# A helical minibinder on the ATP synthase epsilon chain

The binder covers a patch of β-strands and loops on the epsilon chain of ATP synthase from Rhodobacterales, and extends to a neighbouring helix. The patch mixes exposed nonpolar side chains with many acidic ones.

Target sequence: MQVDVVSPEKLLFSSEAISVEIPGADGDMTAMANHAALITTLRPGILRVVQEKNTNEYVVTGGFAELGEGVSVLAEKAVLKADFDREMFDETVLVAENALESARASSDGIAVDMAAKSLSDFNILGEQLGFK

Starting binder: MSKETRKFAFRLQLRMIKRMAEKGILSEEEVEELLELAQRYKDGDIEAFQEVNEIIERAFEEFKRRQ

Structure prediction before any mutation:
Amino acid sequence: MQVDVVSPEKLLFSSEAISVEIPGADGDMTAMANHAALITTLRPGILRVVQEKNTNEYVVTGGFAELGEGVSVLAEKAVLKADFDREMFDETVLVAENALESARASSDGIAVDMAAKSLSDFNILGEQLGFK
Amino acid sequence: MSKETRKFAFRLQLRMIKRMAEKGILSEEEVEELLELAQRYKDGDIEAFQEVNEIIERAFEEFKRRQ
């Protein structure tokens, strides 16, 4: 199936793949060819694109994906896992912390809930990557 | 290279916005705002991409709470 992974400035993957492991906001999922039509938002996590002899792993910070005959991922930020370092991780956590502080100041309960979950997901990702 | 990437991402954004509207996730006002932001992103305003994502994420959260 065709898989496209795009961030604002870069096309990271555009080729055929066997499956995609997607860090969905409502739970991790695996997409294969001719998946039922679905759009989901992404949580901070690891996106895995599986090919016959290769697996590409990307750290994603957010965005959304469309599943169907293939998979299209529009990531807020996406970086090859091998290139994602401690400095990048610390920057993403700082952005998430600032977003939560701003949400609390606004008295917007939905925004607070969303920002708090995002920061929690970033911290879990940091543990998975060995940065915490 | 980034101009061609923005054109490609813009086509995906338009398709996803249309499908979300068809599913009732987006209001008519949100669709209009998203289309304007997507055009700005296509034209080189990288920060507009983030604004699109923020609106979509909020719309999904509100849609889930209505279910």

The binder has 67 residues in three helices. Its first helix lies across the target's strands, meeting Val6, Leu11, Phe64, Glu66 and Leu74. The second touches target Pro8, and the third runs from there past Phe64 to Ile110 and Asp113 on the target's helix.

All structures and outcomes here are computed by a model and have not been verified by measurement. Each step swaps one or two binder residues in the template, the best design so far, and is compared with it.

## 1. Phe8Tyr

Binder Phe8, in the first helix, rests against target Asp4, Val6 and Leu11. Its swap to tyrosine is predicted to be deleterious. The ring keeps these neighbours and adds a hydrogen bond to Asp4, but binder Arg15 and Met16 lose touch with target Ser72. The new bond may not repay the cost of partly burying a hydroxyl and disturbing the helix.

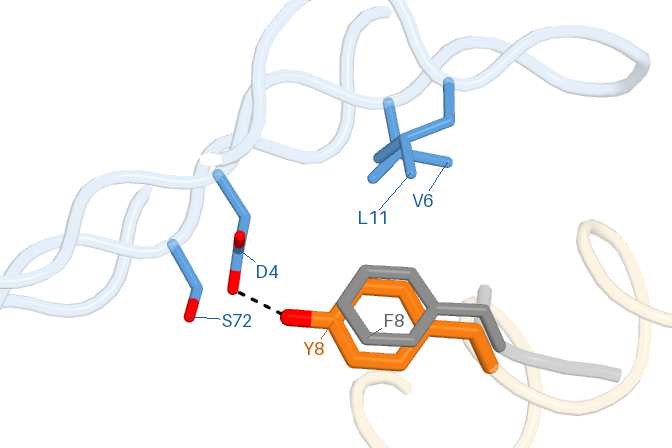
Phe8Tyr beside Asp4, Val6, Leu11 and Ser72, with the old side chain gray, the new one orange and target residues blue. Here and below, any dashes link polar atoms that lie close in one sampled model; the description keeps to bonds found in a majority of the models.

## 2. Arg58Asp/Arg65Lys

Both arginines, in the binder's third helix, touch target Ile110; Arg58 forms a salt bridge with Asp108, and Arg65 with Asp113. The double swap comes out far behind in the prediction. Asp58 only grazes target Met114, while Lys65 still meets Ile110 but has no ionic partner. Losing both bridges and bringing a negative charge to an acidic region probably explains the result, though the shares cannot be separated.

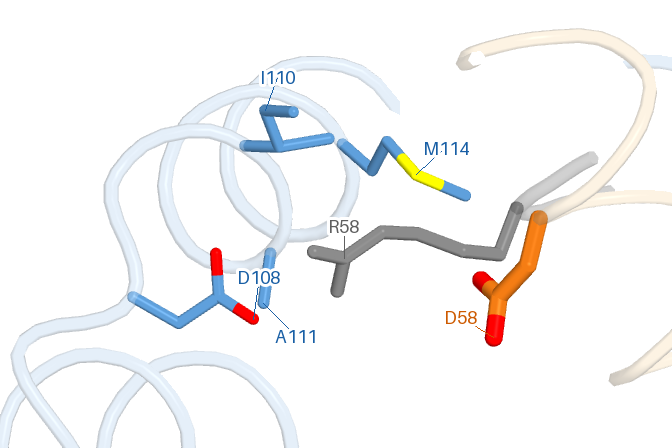
Arg58Asp near target Asp108, Ile110, Ala111 and Met114.

## 3. Arg15Ala

From the first helix, binder Arg15 makes a salt bridge with target Glu66 and a hydrogen bond to Ser72. The alanine variant is greatly inferior by the score. Its methyl group can replace neither bond, and binder Met16 also slips off target Ser72 and Leu74. The arginine appears to fasten the helix across the strands.

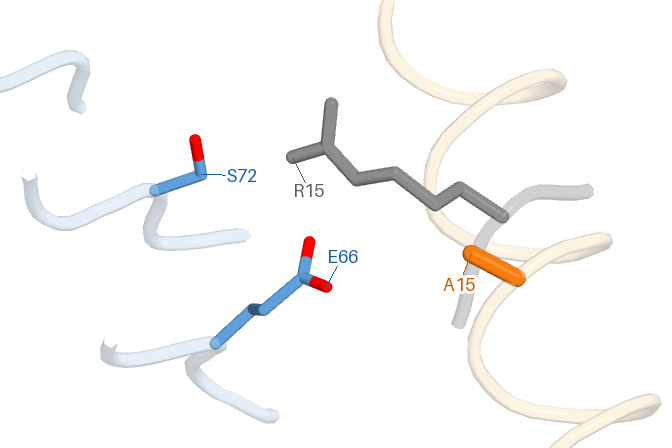
Arg15Ala with target Glu66 and Ser72.

## 4. Phe49Lys

Binder Phe49, in the third helix, sits against target Pro8, Leu74 and Ala75. Lysine here is predicted to be strongly deleterious. Only the Pro8 contact survives. A narrow, charged chain is probably a poor substitute for a broad ring among these nonpolar groups.

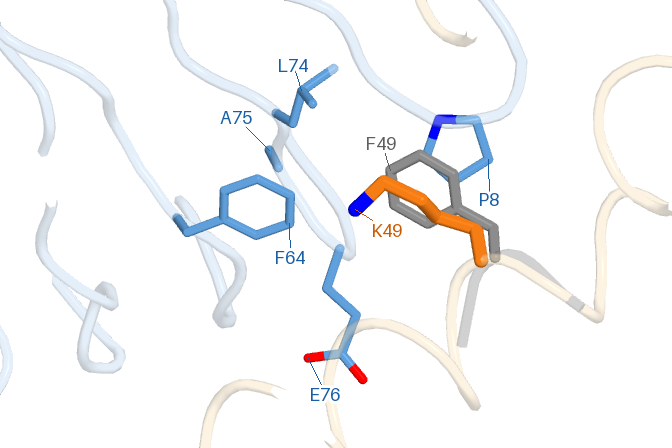
Phe49Lys among target Pro8, Phe64, Leu74, Ala75 and Glu76.

## 5. Phe8Leu/Phe10Gln

Binder Phe8 covers target Asp4, Val6 and Leu11, whereas nearby Phe10 has no lasting contact with the target. This pair comes out behind in the prediction. Leu8 reaches only Leu11, and Gln10 stays out of the interface. Reduced coverage of the strand is a plausible cause, but losing Phe10 could also affect the binder's own fold.

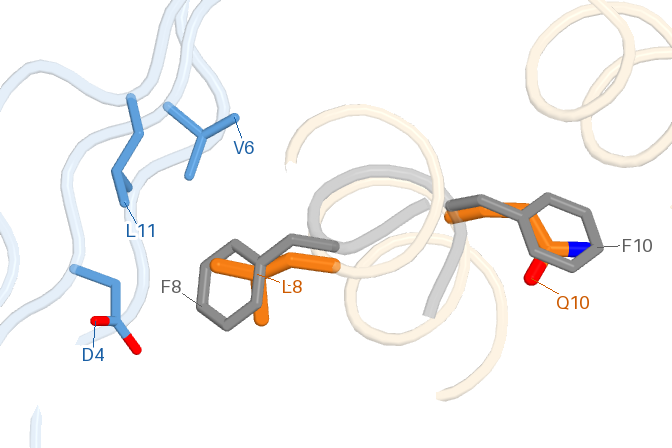
Phe8Leu/Phe10Gln, with target Asp4, Val6 and Leu11.

## 6. Phe8Lys/Gln13Met

The ring of binder Phe8 is replaced over target Asp4, Val6 and Leu11, together with Gln13, which touches Leu74. By the score, the variant is inferior. Lys8 forms a salt bridge with Asp4 but abandons Val6 and Leu11; Met13 keeps Leu74. As with tyrosine, a polar bond at position 8 seems not to compensate for what is disturbed, although the second swap clouds the attribution.

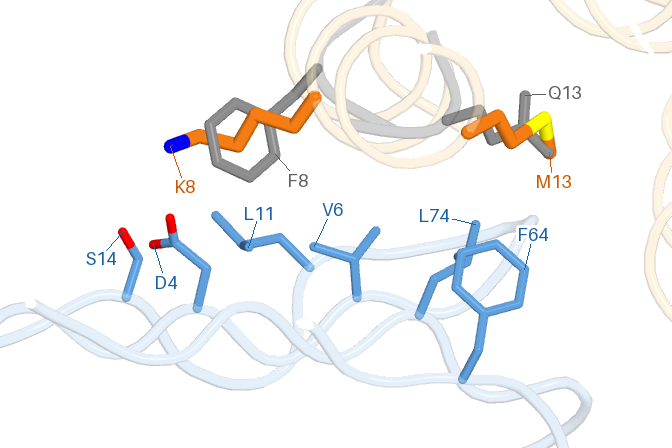
Phe8Lys/Gln13Met near target Asp4, Val6, Leu11, Phe64 and Leu74.

## 7. Ser2Gln/Thr5Val

At the start of the first helix, binder Ser2 just brushes target Glu9, and Thr5 lies against Glu9 and Lys10. The pair comes out ahead in the prediction and becomes the template. Gln2 makes fuller contact with Glu9, while Val5 keeps the threonine's neighbours. Glutamine's longer reach may help, as may a methyl in place of a hydroxyl beside the carbon chains of these loop and strand residues. Neither swap is tested alone.

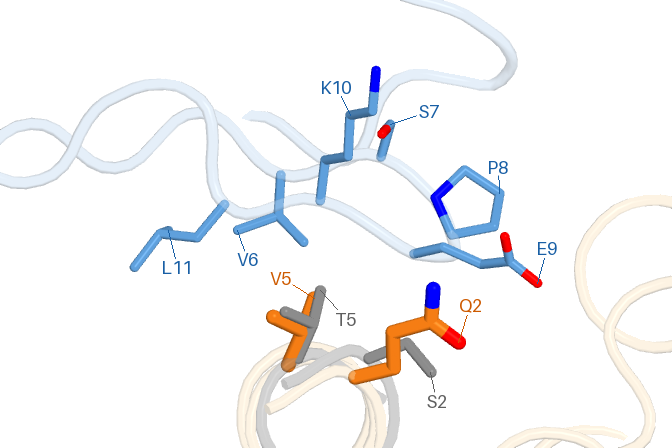
Ser2Gln/Thr5Val beside the target segment from Val6 to Leu11.

## 8. Phe49His/Asn53Phe

In the new template, binder Phe49 touches target Pro8 and Ala75, and Asn53, a helical turn away, touches Phe64. The combined swap is predicted to be deleterious. His49 retains only Pro8. Phe53 spreads over target Gly63, Phe64, Leu74, Ala75 and Glu76, but binder Leu12 and Met16 lose Leu74. The new ring may be displacing existing contacts as it makes its own.

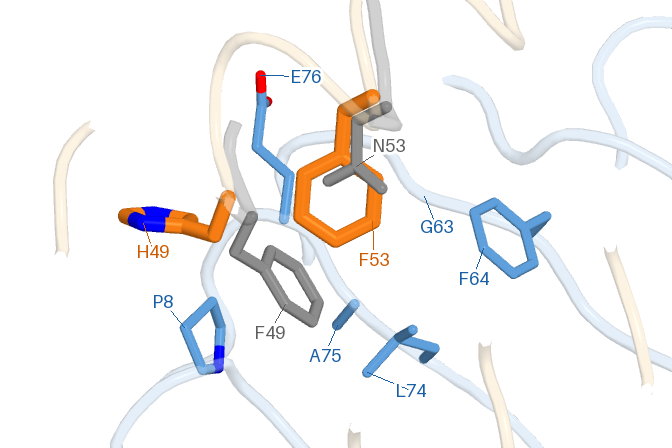
Phe49His/Asn53Phe with target Pro8, Gly63, Phe64, Leu74, Ala75 and Glu76.

## 9. Leu12Ala/Phe60Val

Binder Leu12 meets target Ser72 and Leu74, while Phe60, in the third helix, covers Ile39 and Thr41. Shrinking both gives a design that is inferior by the score. Ala12 keeps only Leu74, Val60 scarcely reaches Thr41, and binder Arg15 loses its hydrogen bond to Ser72. Either smaller side chain could leave the interface underfilled.

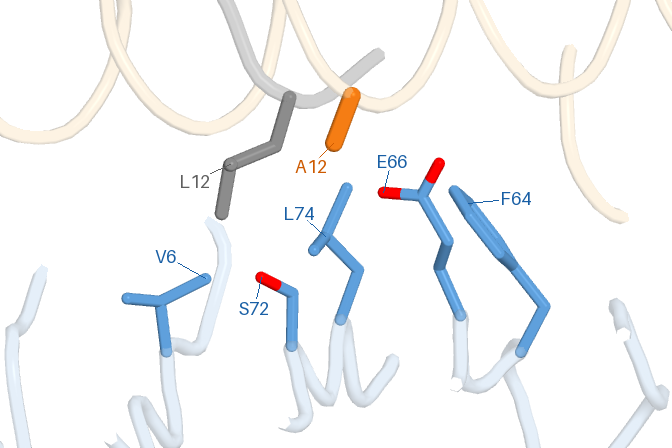
Leu12Ala among target Val6, Phe64, Glu66, Ser72 and Leu74.

## 10. Phe49Met/Arg58Asn

This step replaces binder Phe49, against target Pro8 and Ala75, and Arg58, which pairs with Asp108 and leans on Ile110. The prediction puts the variant far behind. Met49 touches Pro8 and Leu74 but not Ala75, and Asn58 makes only glancing contact with Ile110 and Met114. Both the missing ring and the broken salt bridge are plausible causes.

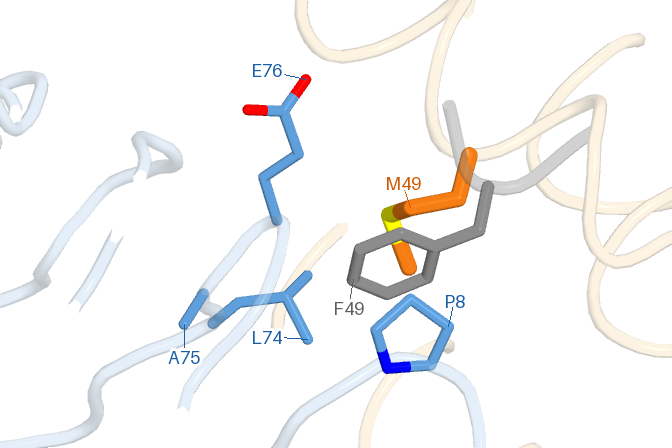
Phe49Met with target Pro8, Leu74, Ala75 and Glu76.

## 11. Gln13Met

Binder Gln13, which touches target Leu74, now changes on its own. The methionine variant is superior by the score and is carried forward as the template. Met13 has the same partner, but its nonpolar chain probably suits leucine better than an amide does. The third helix also adjusts: binder Val52 takes over from Asn53 against target Phe64, and Glu57 meets Thr41. In hindsight, Phe8Lys is the likely liability in step 6.

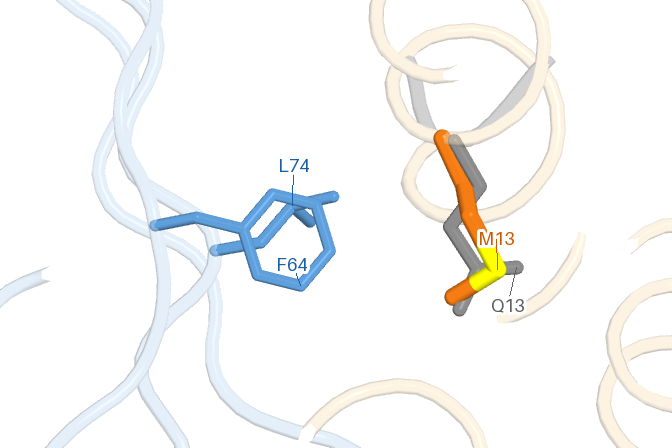
Gln13Met next to target Phe64 and Leu74.

## 12. Arg19Lys/Ile56Leu

Binder Arg19, in the first helix, touches target Ile39 and forms a salt bridge with Glu66; Ile56, in the third, rests on Phe64. These conservative swaps come out behind in the prediction. Both new residues keep their partners, so their direct contacts do not explain the result. A subtle change of fit is possible, since binder Met16, Met20 and Val52 lose target Ser72, Ile39 and Phe64, respectively.

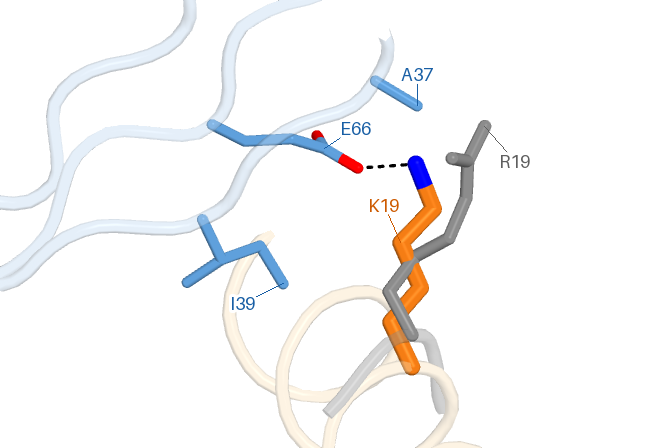
Arg19Lys with target Ala37, Ile39 and Glu66.

## 13. Asn53Phe

In this template, binder Asn53 forms a hydrogen bond to the backbone of target Gly63. Phenylalanine in its place is predicted to be deleterious. The ring touches Gly62, Gly63, Phe64 and Glu76 but cannot make that bond, and binder Glu57 loses target Thr41. Exposed loop backbone may be better served by a small polar partner than by a bulky cover.

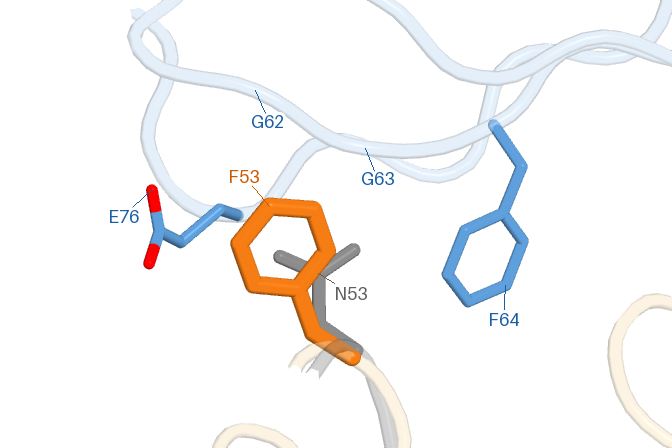
Asn53Phe beside target Gly62, Gly63, Phe64 and Glu76.

## 14. Phe49Val

Binder Phe49 here contacts target Pro8, Leu74 and Ala75. With valine, the design is far inferior by the score. Val49 keeps Pro8 and Leu74 but falls short of Ala75, and in the first helix binder Arg15 loses its bond to Ser72. Nonpolar character alone seems insufficient; the site probably needs the ring's size and shape too.

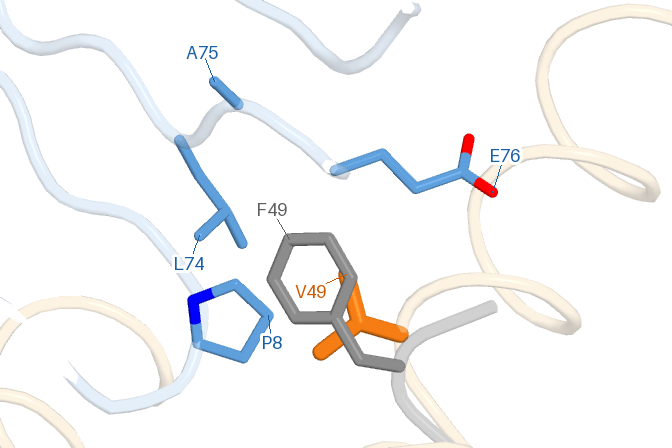
Phe49Val with target Pro8, Leu74, Ala75 and Glu76.

## 15. Phe49His

The same binder phenylalanine, spanning target Pro8, Leu74 and Ala75, now gives way to histidine alone. The swap is predicted to be strongly deleterious. His49 also misses Ala75, and binder Gln50 loses its hydrogen bond to target Glu76. A smaller, more polar ring apparently cannot fill the role. The milder loss in step 8 hints that Phe53 partly compensated there, although the templates differ.

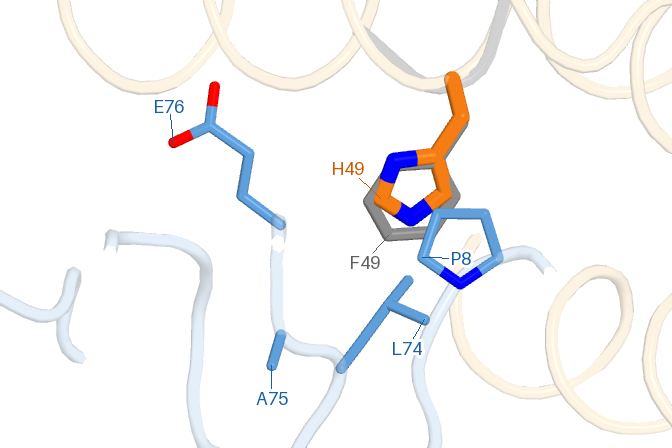
Phe49His with target Pro8, Leu74, Ala75 and Glu76.

## 16. Asn53Phe/Arg58Lys

Binder Asn53 bonds to the backbone of target Gly63, and Arg58 engages Asp108 and Ile110. Swapping both leaves the design behind in the prediction. Phe53 sits as in step 13, while Lys58 preserves the salt bridge and touches Ile110 and Met114. Asn53Phe could account for the loss by itself. The far larger losses in steps 2 and 10 fit a need for positive charge at position 58, but each involved another swap.

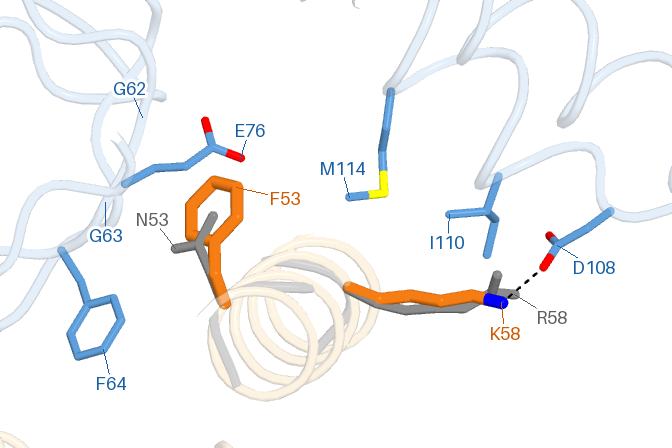
Asn53Phe/Arg58Lys with target Gly63, Phe64, Glu76, Asp108, Ile110 and Met114.

## 17. Ile46Met/Asn53Phe

Binder Ile46, early in the third helix, lies against target Glu9, and Asn53 holds the Gly63 backbone. The score marks this pair as inferior. Met46 keeps Glu9, Phe53 again trades the hydrogen bond for surface contact, and binder Phe49 loses target Ala75. The result resembles that of Asn53Phe alone and says little about methionine at position 46.

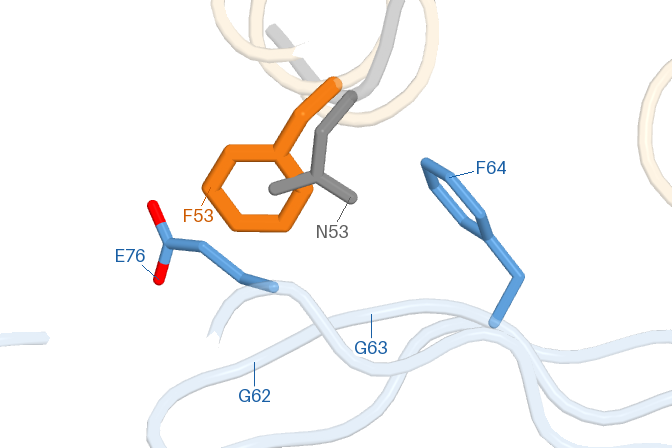
Asn53Phe with target Gly62, Gly63, Phe64 and Glu76.

## 18. Arg19Lys

Binder Arg19, the neighbour of target Ile39 and ionic partner of Glu66, is replaced singly. The swap is predicted to be neutral, and the template stands. Lys19 keeps both interactions, suggesting that either long cationic side chain serves. This points to Ile56Leu, alone or in combination, as the source of the loss in step 12.

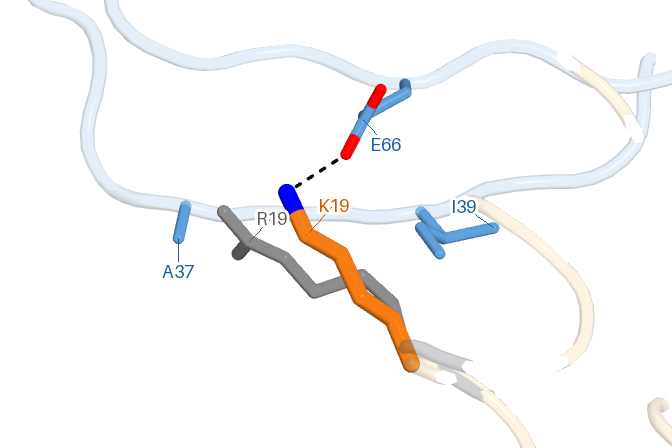
Arg19Lys near target Ala37, Ile39 and Glu66.

## The resulting design

The best design is the template from step 11, carrying Ser2Gln/Thr5Val/Gln13Met. It comes out far ahead of the start in the prediction, and its interface is modelled with confidence.

Final binder: MQKEVRKFAFRLMLRMIKRMAEKGILSEEEVEELLELAQRYKDGDIEAFQEVNEIIERAFEEFKRRQ

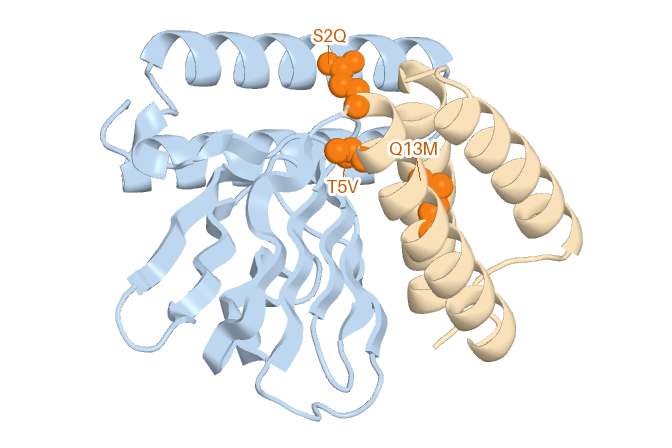
The whole final complex, with the target pale blue, the binder pale orange and the side chains that differ from the start as orange spheres.

## What this target wants from a binder

The predictions favor a well-filled nonpolar centre. Binder position 49 does best with phenylalanine against target Pro8, Leu74 and Ala75, and position 8 with phenylalanine over Val6 and Leu11. Methionine is preferred to glutamine at position 13, beside Leu74. Evidence from paired swaps supports keeping Leu12, Ile56 and Phe60, and using Gln2 with Val5 near target Glu9 and Lys10.

Around this centre, the predictions favor long, positive side chains facing the target's acids. Binder Arg15, paired with Glu66 and Ser72, is the clearest case, while position 19 accepts arginine or lysine. Arg58 and Arg65 appear worth keeping opposite Asp108 and Asp113, though neither is tested alone. Position 53 favors asparagine, which can bond to the Gly63 backbone.

The changes to avoid, on these predictions, are shrinking the central side chains, removing the salt bridges, putting a bulky ring at position 53, and giving up Phe8 for the sake of a polar bond to target Asp4.